How can a small helical protein cover exposed proline, valine and leucine side chains while also satisfying the charged arginines among them? That is the problem posed by this site on a halobacterial output domain-containing protein from Halobacteria. Every structure and binding effect described here is computed, and none is measured.

Target: MADSSIETTVEAHIHQEHADVCSAIEVCADAVAETWSTPSVTGGRAIVDPFRTRLERTGVLERLPGVLADLVVTAGYRLSAPPAPAPPYVVVTSRGVLLRATIEPGRLVVELEAFELDPERHTYSRRDGLAVSASLR

Starting 66-residue minibinder: SPSPRLRRLARRFQRLMQRAFDQFTHNDELLERVEDMIDEVQRVMGNEDAAEEKIDEFEQFIEDNS

Predicted structure:
Amino acid sequence: MADSSIETTVEAHIHQEHADVCSAIEVCADAVAETWSTPSVTGGRAIVDPFRTRLERTGVLERLPGVLADLVVTAGYRLSAPPAPAPPYVVVTSRGVLLRATIEPGRLVVELEAFELDPERHTYSRRDGLAVSASLR
Amino acid sequence: SPSPRLRRLARRFQRLMQRAFDQFTHNDELLERVEDMIDEVQRVMGNEDAAEEKIDEFEQFIEDNS
Repeated sequence: MADSSIETTVEAHIHQEHADVCSAIEVCADAVAETWSTPSVTGGRAIVDPFRTRLERTGVLERLPGVLADLVVTAGYRLSAPPAPAPPYVVVTSRGVLLRATIEPGRLVVELEAFELDPERHTYSRRDGLAVSASLR
Repeated sequence: SPSPRLRRLARRFQRLMQRAFDQFTHNDELLERVEDMIDEVQRVMGNEDAAEEKIDEFEQFIEDNS
């Protein structure tokens, strides 16, 4: 019950206070997909390296630790160490960006999904927009 | 600032975490184990010998499930 409330609160906060970061992530993801000759690509390495590079060059990646810290505060907690724009706090994946922190009630995991995986074909496509989900695991 | 050894361990740990998330992206059970092992390493990261031992275990886990 409380875990579900935290998840909803964090998701709402991202949309309310970090829409600009989300839009910037979408622009980076669009730029990656624009390099593809087809609507989808095989293998996640066609995404992770170019996506990380664009997030770095645009300064978006460096903003993500601050976003995570704000989400942890929004959830009602404090981080035990300063987060960095790297694992285990910020992970660029083949599906998007993962923000994660271990806090007192569990692991807060926030997924910002920009690419959709077809697991049978092992292909990724650019999804519409950015899918935001928070879970406390 | 951290010792040269601790900096090398932190970079190795970073690479292993990225590898694990990439490799196991489709497997929630393995990702749960990855999260537990990350927590274990983080708890001992101030002790270079203990951190290296836990990072070795983490790397072995990744290799075993490759």

At the start, the binder's first helix lays Met17 and Phe21 against nonpolar target side chains, while its second helix pairs acidic residues with target arginines. Each step mutates the parent, meaning the best binder so far.

## Step 1: position 26

Is binding tighter, looser or the same with p.His26Asn?

About the same, by prediction, so the parent stays. Histidine and asparagine at this loop position both rest against target Leu117, which may be why the exchange matters little.

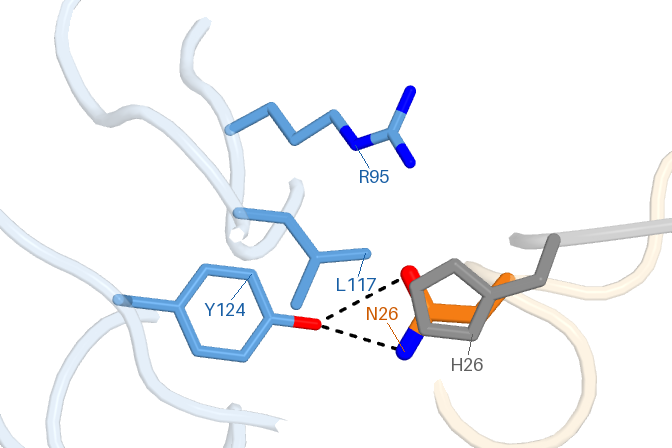
The p.His26Asn site with target Arg95, Leu117 and Tyr124; close-ups show the old side chain gray, the new one orange and target residues blue. Throughout, dashed lines are the polar contacts of just the one model drawn; some don't hold up in repeat predictions, and the text doesn't count them.

## Step 2: positions 18 and 39

Where does the variant with p.Gln18Phe and p.Asp39Lys stand relative to the parent?

Far behind in predicted binding, with no reliable placement on the target. In the parent, Gln18 hydrogen-bonds to target Arg52 and the Val92 backbone, while Asp39 hydrogen-bonds to target Thr102 and pairs with Arg107. Phenylalanine cannot make glutamine's bonds and lysine reverses aspartate's charge, so either could be responsible.

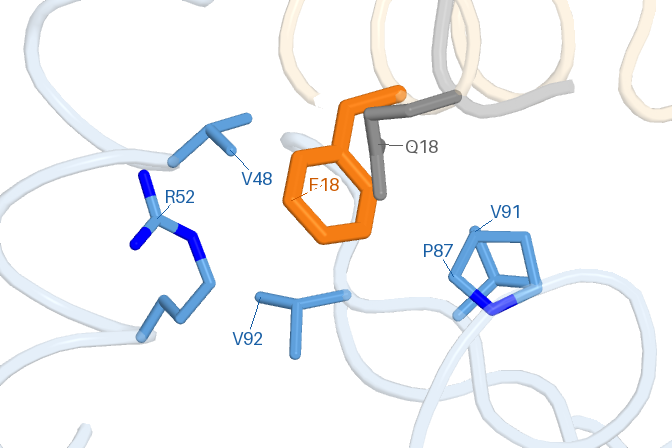
The p.Gln18Phe site with target Arg52, Val91 and Val92.

## Step 3: position 39

Does p.Asp39Asn compromise recognition of the target?

Yes, predicted recognition suffers. Asparagine keeps neither aspartate's salt bridge to target Arg107 nor its hydrogen bond to Thr102. The two side chains are similar in size, which points to charge as the cause. Elsewhere, binder Phe21 gains contact with target Arg100, and binder His26 leaves target Leu117.

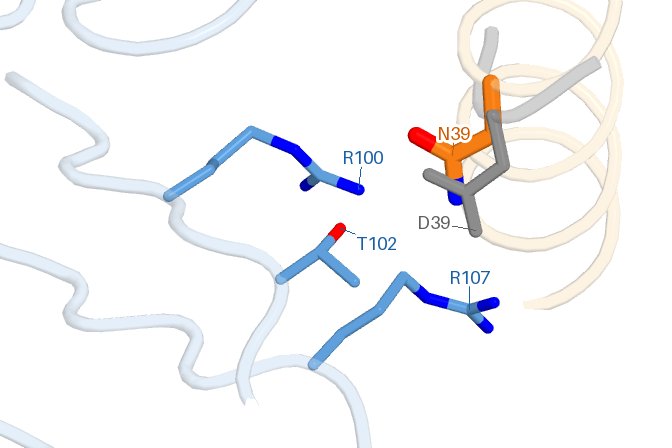
The p.Asp39Asn site with target Arg100, Thr102 and Arg107.

## Step 4: positions 14 and 39

What do p.Gln14Met and p.Asp39Thr do to binding?

They are predicted to weaken it. On the first helix, residue 14 only grazes target Ala86 and Pro87 in either form. Binder Thr39 hydrogen-bonds to target Arg107, but the salt bridge and the bond to Thr102 are gone. Lost charge is again a plausible cause, though the mutations are not tested apart.

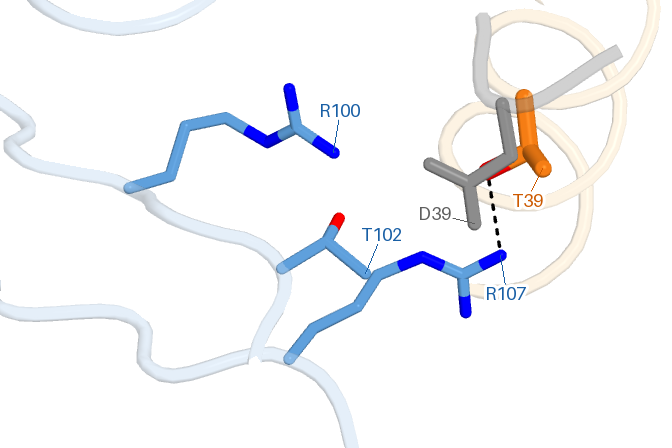
The p.Asp39Thr site with target Arg100, Thr102 and Arg107.

## Step 5: position 25

What is the verdict on p.Thr25Ile: tighter, looser or unchanged?

Much tighter, by prediction, and this variant becomes the parent. The loop threonine only brushes target Ser94, Arg95 and Tyr124, whereas isoleucine settles against Thr93 and Arg95. Neighboring binder His26 also gains a hydrogen bond to target Ser94 and contact with Arg95. Replacing a hydroxyl with an ethyl group probably seats the whole loop better.

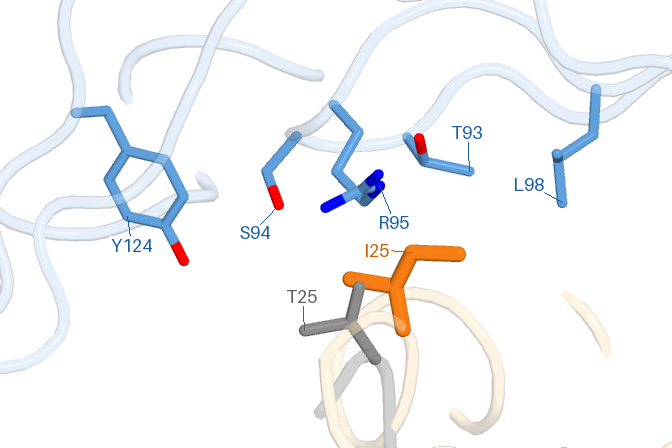
The p.Thr25Ile site with target Thr93, Ser94, Arg95 and Tyr124.

## Step 6: positions 22 and 25

How does the variant with p.Asp22Tyr and p.Ile25Tyr compare with the parent?

It falls far behind in predicted binding, and no dependable complex emerges. The parent's Asp22, on the first helix, forms a salt bridge with target Arg45, and its Ile25 fits against target Thr93 and Arg95. The tyrosines remove that charge and may crowd the loop.

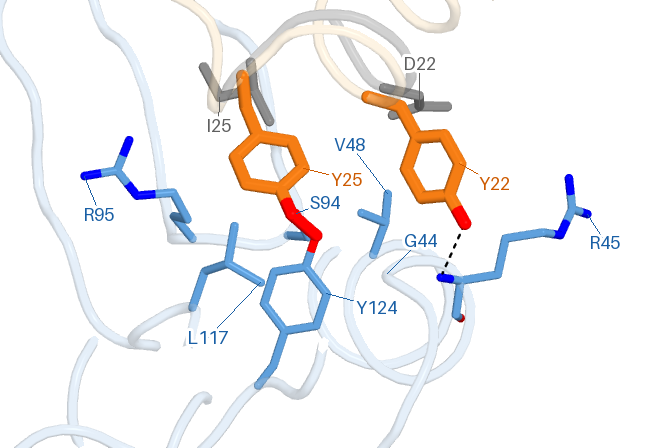
The p.Asp22Tyr and p.Ile25Tyr sites with target Arg45, Ser94 and Arg95.

## Step 7: positions 26 and 42

Do p.His26Asn and p.Gln42Met compromise recognition?

No, predicted recognition improves, and both are carried forward. Binder residue 26 trades a hydrogen bond to target Ser94 for bonds to Arg95 and Tyr124, still touching Leu117, although binder Ile25 loses contact with target Arg95. On the second helix, Met42 meets target Pro88 as glutamine does, but offers the ring a less polar partner. The credit cannot be divided, since p.His26Asn is tested alone only in the Thr25 parent.

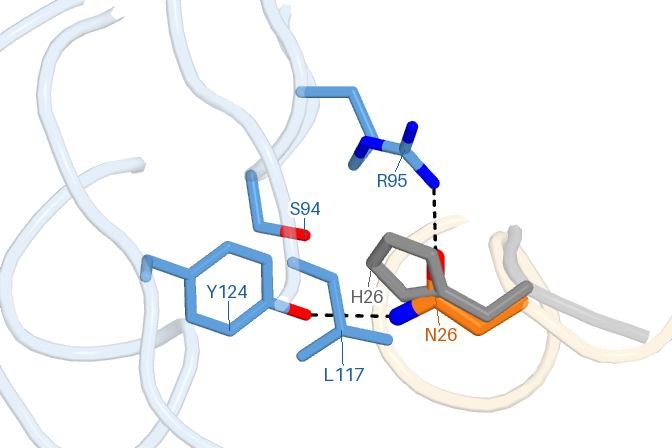
The p.His26Asn site with target Ser94, Arg95, Leu117 and Tyr124.

## Step 8: positions 10 and 26

What happens to binding with p.Ala10Gln and p.Asn26Trp?

Modelled binding weakens. Residue 10, on the first helix, makes no lasting target contact in either form. Tryptophan spreads over target Leu117, Asp118, Pro119, His122 and Tyr124, keeping a hydrogen bond to Tyr124 but losing the one to Arg95. The broader contact may not repay that loss, though an effect of binder Gln10 remains possible.

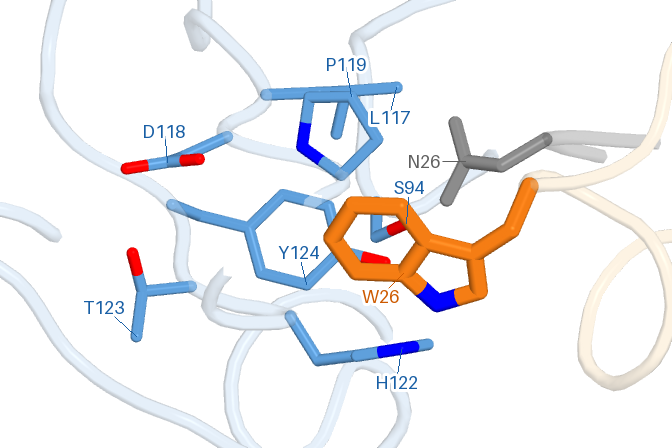
The p.Asn26Trp site with target Leu117, Pro119, His122 and Tyr124.

## Step 9: position 42

Does p.Met42Phe make binding tighter, looser or no different?

Looser, as computed. Both side chains lie against target Pro88, so the contacts do not explain the difference. Flexible methionine may simply adapt to the proline better than a rigid ring does.

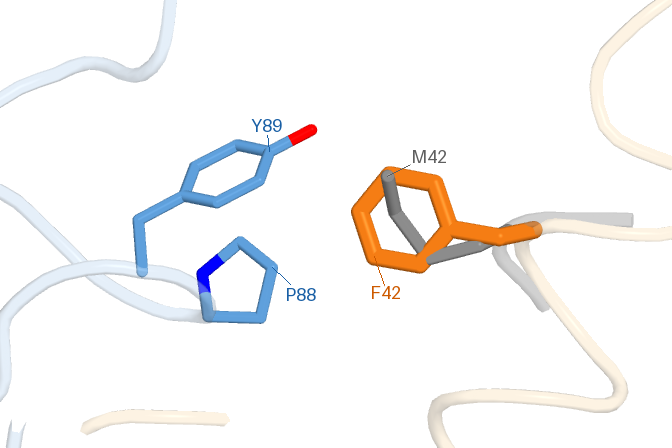
The p.Met42Phe site with target Pro88 and Tyr89.

## Step 10: positions 21 and 25

Where do p.Phe21Val and p.Ile25Lys leave the binder relative to the parent?

Far behind in predicted binding, with its position on the target uncertain. The parent's Phe21 covers target Val91 and Leu98, and its Ile25 touches target Thr93. Valine may leave a hydrophobic gap, and lysine may bring a charge where burial is costly; their effects are not separated.

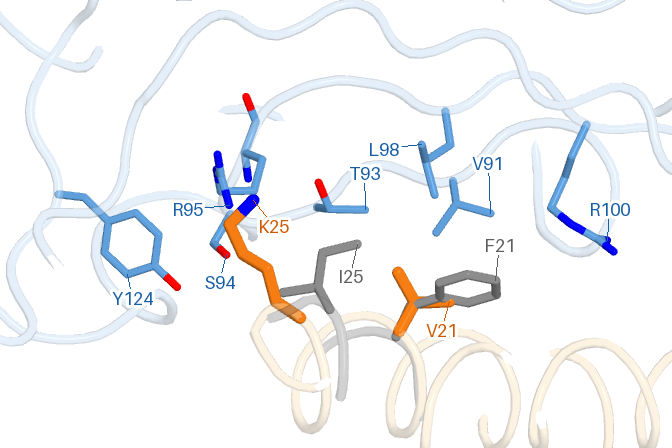
The p.Phe21Val and p.Ile25Lys variant laid onto the parent's pose, with target Val91, Thr93 and Leu98.

## Step 11: position 26

Is recognition compromised by p.Asn26Tyr?

Yes, severely, according to the prediction. Tyrosine contacts target Leu117, His122 and Tyr124 but lacks asparagine's hydrogen bonds to Arg95 and Tyr124. Binder Ile25 also comes away from target Thr93. Together with step 8, this suggests that well-placed polar bonds matter more here than a large ring.

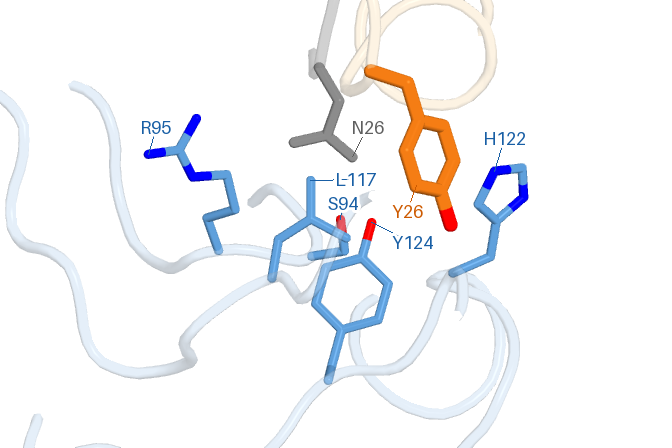
The p.Asn26Tyr site with target Arg95, Leu117, His122 and Tyr124.

## Step 12: position 18

What does p.Gln18Val do to binding?

It greatly weakens predicted binding, leaving no trustworthy bound arrangement. Short, nonpolar valine cannot reproduce glutamine's hydrogen bonds to target Arg52 and the Val92 backbone. Unlike step 2, this isolates position 18, and it suggests that those bonds anchor the first helix.

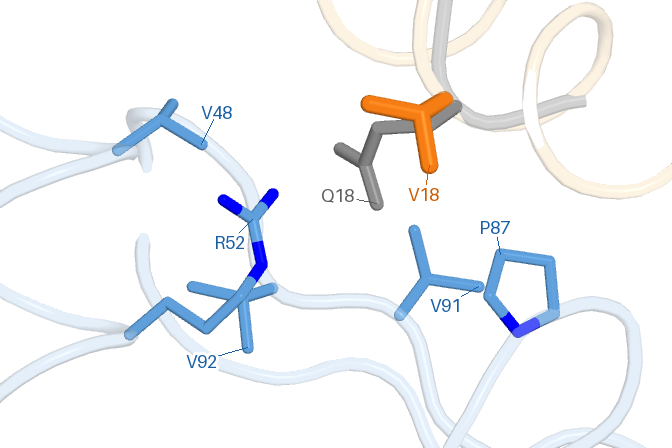
The p.Gln18Val variant laid onto the parent's pose, with target Arg52 and Val92.

## Step 13: position 25

Tighter, looser or the same: which describes p.Ile25Tyr?

Much looser, in the model. Tyrosine lies against target Arg95 and Leu117 instead of Thr93, and binder Asn26 loses its hold on those same two residues. Binder Asp22 gains contacts with target Thr93 and Ser94, apparently too little to offset a bulky ring displacing its neighbor.

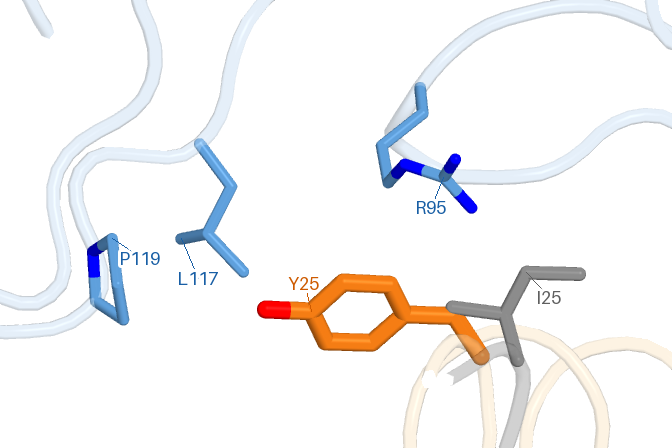
The p.Ile25Tyr site, with the parent laid onto the new pose, beside target Arg95, Leu117 and Pro119.

## Step 14: positions 32 and 39

Where does the variant with p.Glu32Asp and p.Asp39Glu stand against the parent?

Behind it in predicted binding, despite unchanged charge. Shortening residue 32 on the second helix reduces its salt bridge with target Arg107 to a glancing touch. The longer Glu39 still bonds to target Thr102 and Arg107, but the backbone hydrogen bond between binder Glu35 and target Arg107 disappears. Reach seems to matter, at one position or both.

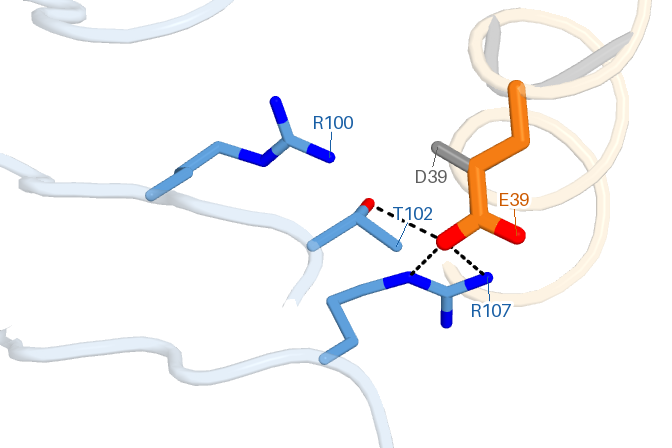
The p.Asp39Glu site with target Arg100, Thr102 and Arg107.

## Step 15: positions 17 and 39

Do p.Met17Trp and p.Asp39Glu compromise recognition?

Yes, predicted recognition drops sharply, and the binder finds no convincing placement. The parent's Met17 rests on target Pro87 and Pro88, where tryptophan may be too large, and its Asp39 bonds to target Thr102 and Arg107. Glutamate preserves those bonds in step 14, so suspicion falls on tryptophan, without proof.

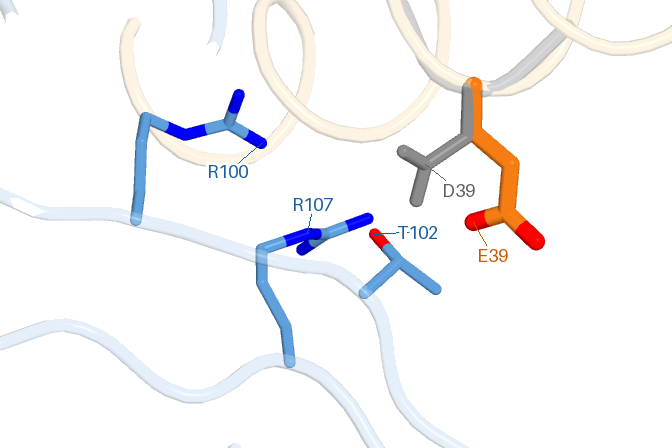
The p.Asp39Glu site, with the variant laid onto the parent's pose, beside target Arg100, Thr102 and Arg107.

## Step 16: position 35

What effect does p.Glu35His have on binding?

It strengthens predicted binding and is kept. Glutamate on the second helix forms salt bridges with target Arg100 and Arg107. Histidine instead hydrogen-bonds to Arg100, stays against Arg107 and reaches Leu98. Binder Gln14 also gains a hydrogen bond to the target's Pro87 backbone, and binder Ile38 meets target Arg100. With other acids nearby to balance the arginines, a polar ring may be more useful than another charge.

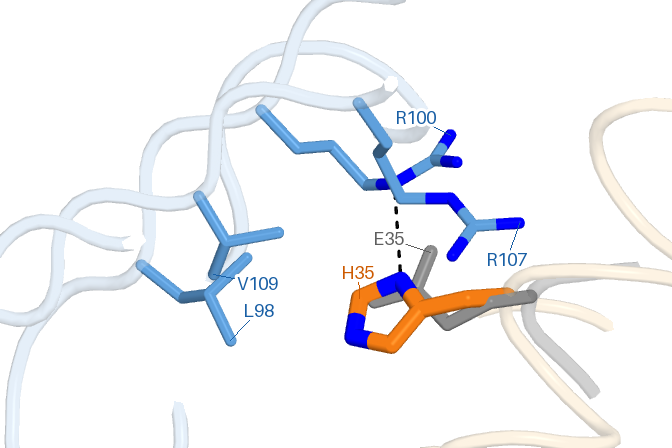
The p.Glu35His site with target Leu98, Arg100, Arg107 and Val109.

## What the target wants

The best design carries p.Thr25Ile, p.His26Asn, p.Glu35His and p.Gln42Met, and is predicted to bind far better than the start, with a confidently modelled interface.

Final sequence: SPSPRLRRLARRFQRLMQRAFDQFINNDELLERVHDMIDEVMRVMGNEDAAEEKIDEFEQFIEDNS

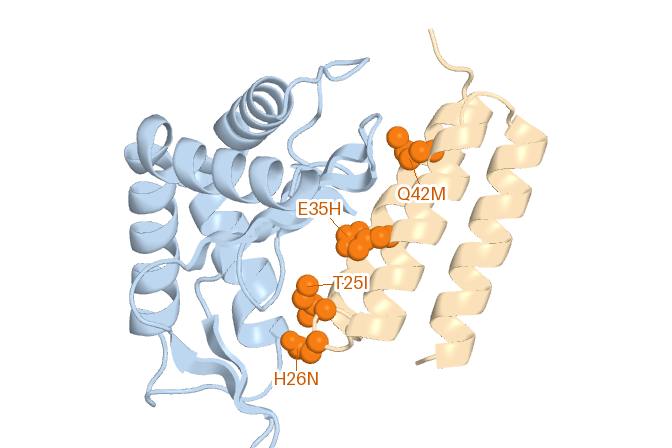
The final complex, with the target pale blue, the binder pale orange and side chains that differ from the start as orange spheres.

On the binder's first helix, the predictions favor the Gln18 amide, bonded to target Arg52 and Val92, between hydrophobic neighbors: Met17 on target Pro87 and Pro88, and Phe21 on target Val91 and Leu98. Evidence for those two neighbors comes only from paired mutations. In the loop, the preference is for compact, nonpolar Ile25 against target Thr93 and small, polar Asn26 bonded to target Arg95 and Tyr124.

On the second helix, the predictions favor acids of suitable length around target Arg107: Glu32, the untested Asp36 and, most clearly, Asp39. Binder position 35 does better with histidine, and position 42 with methionine rather than phenylalanine beside target Pro88.

The predictions argue against large aromatic side chains at binder positions 25 and 26, a nonpolar residue at 18, and removing the negative charge at 39.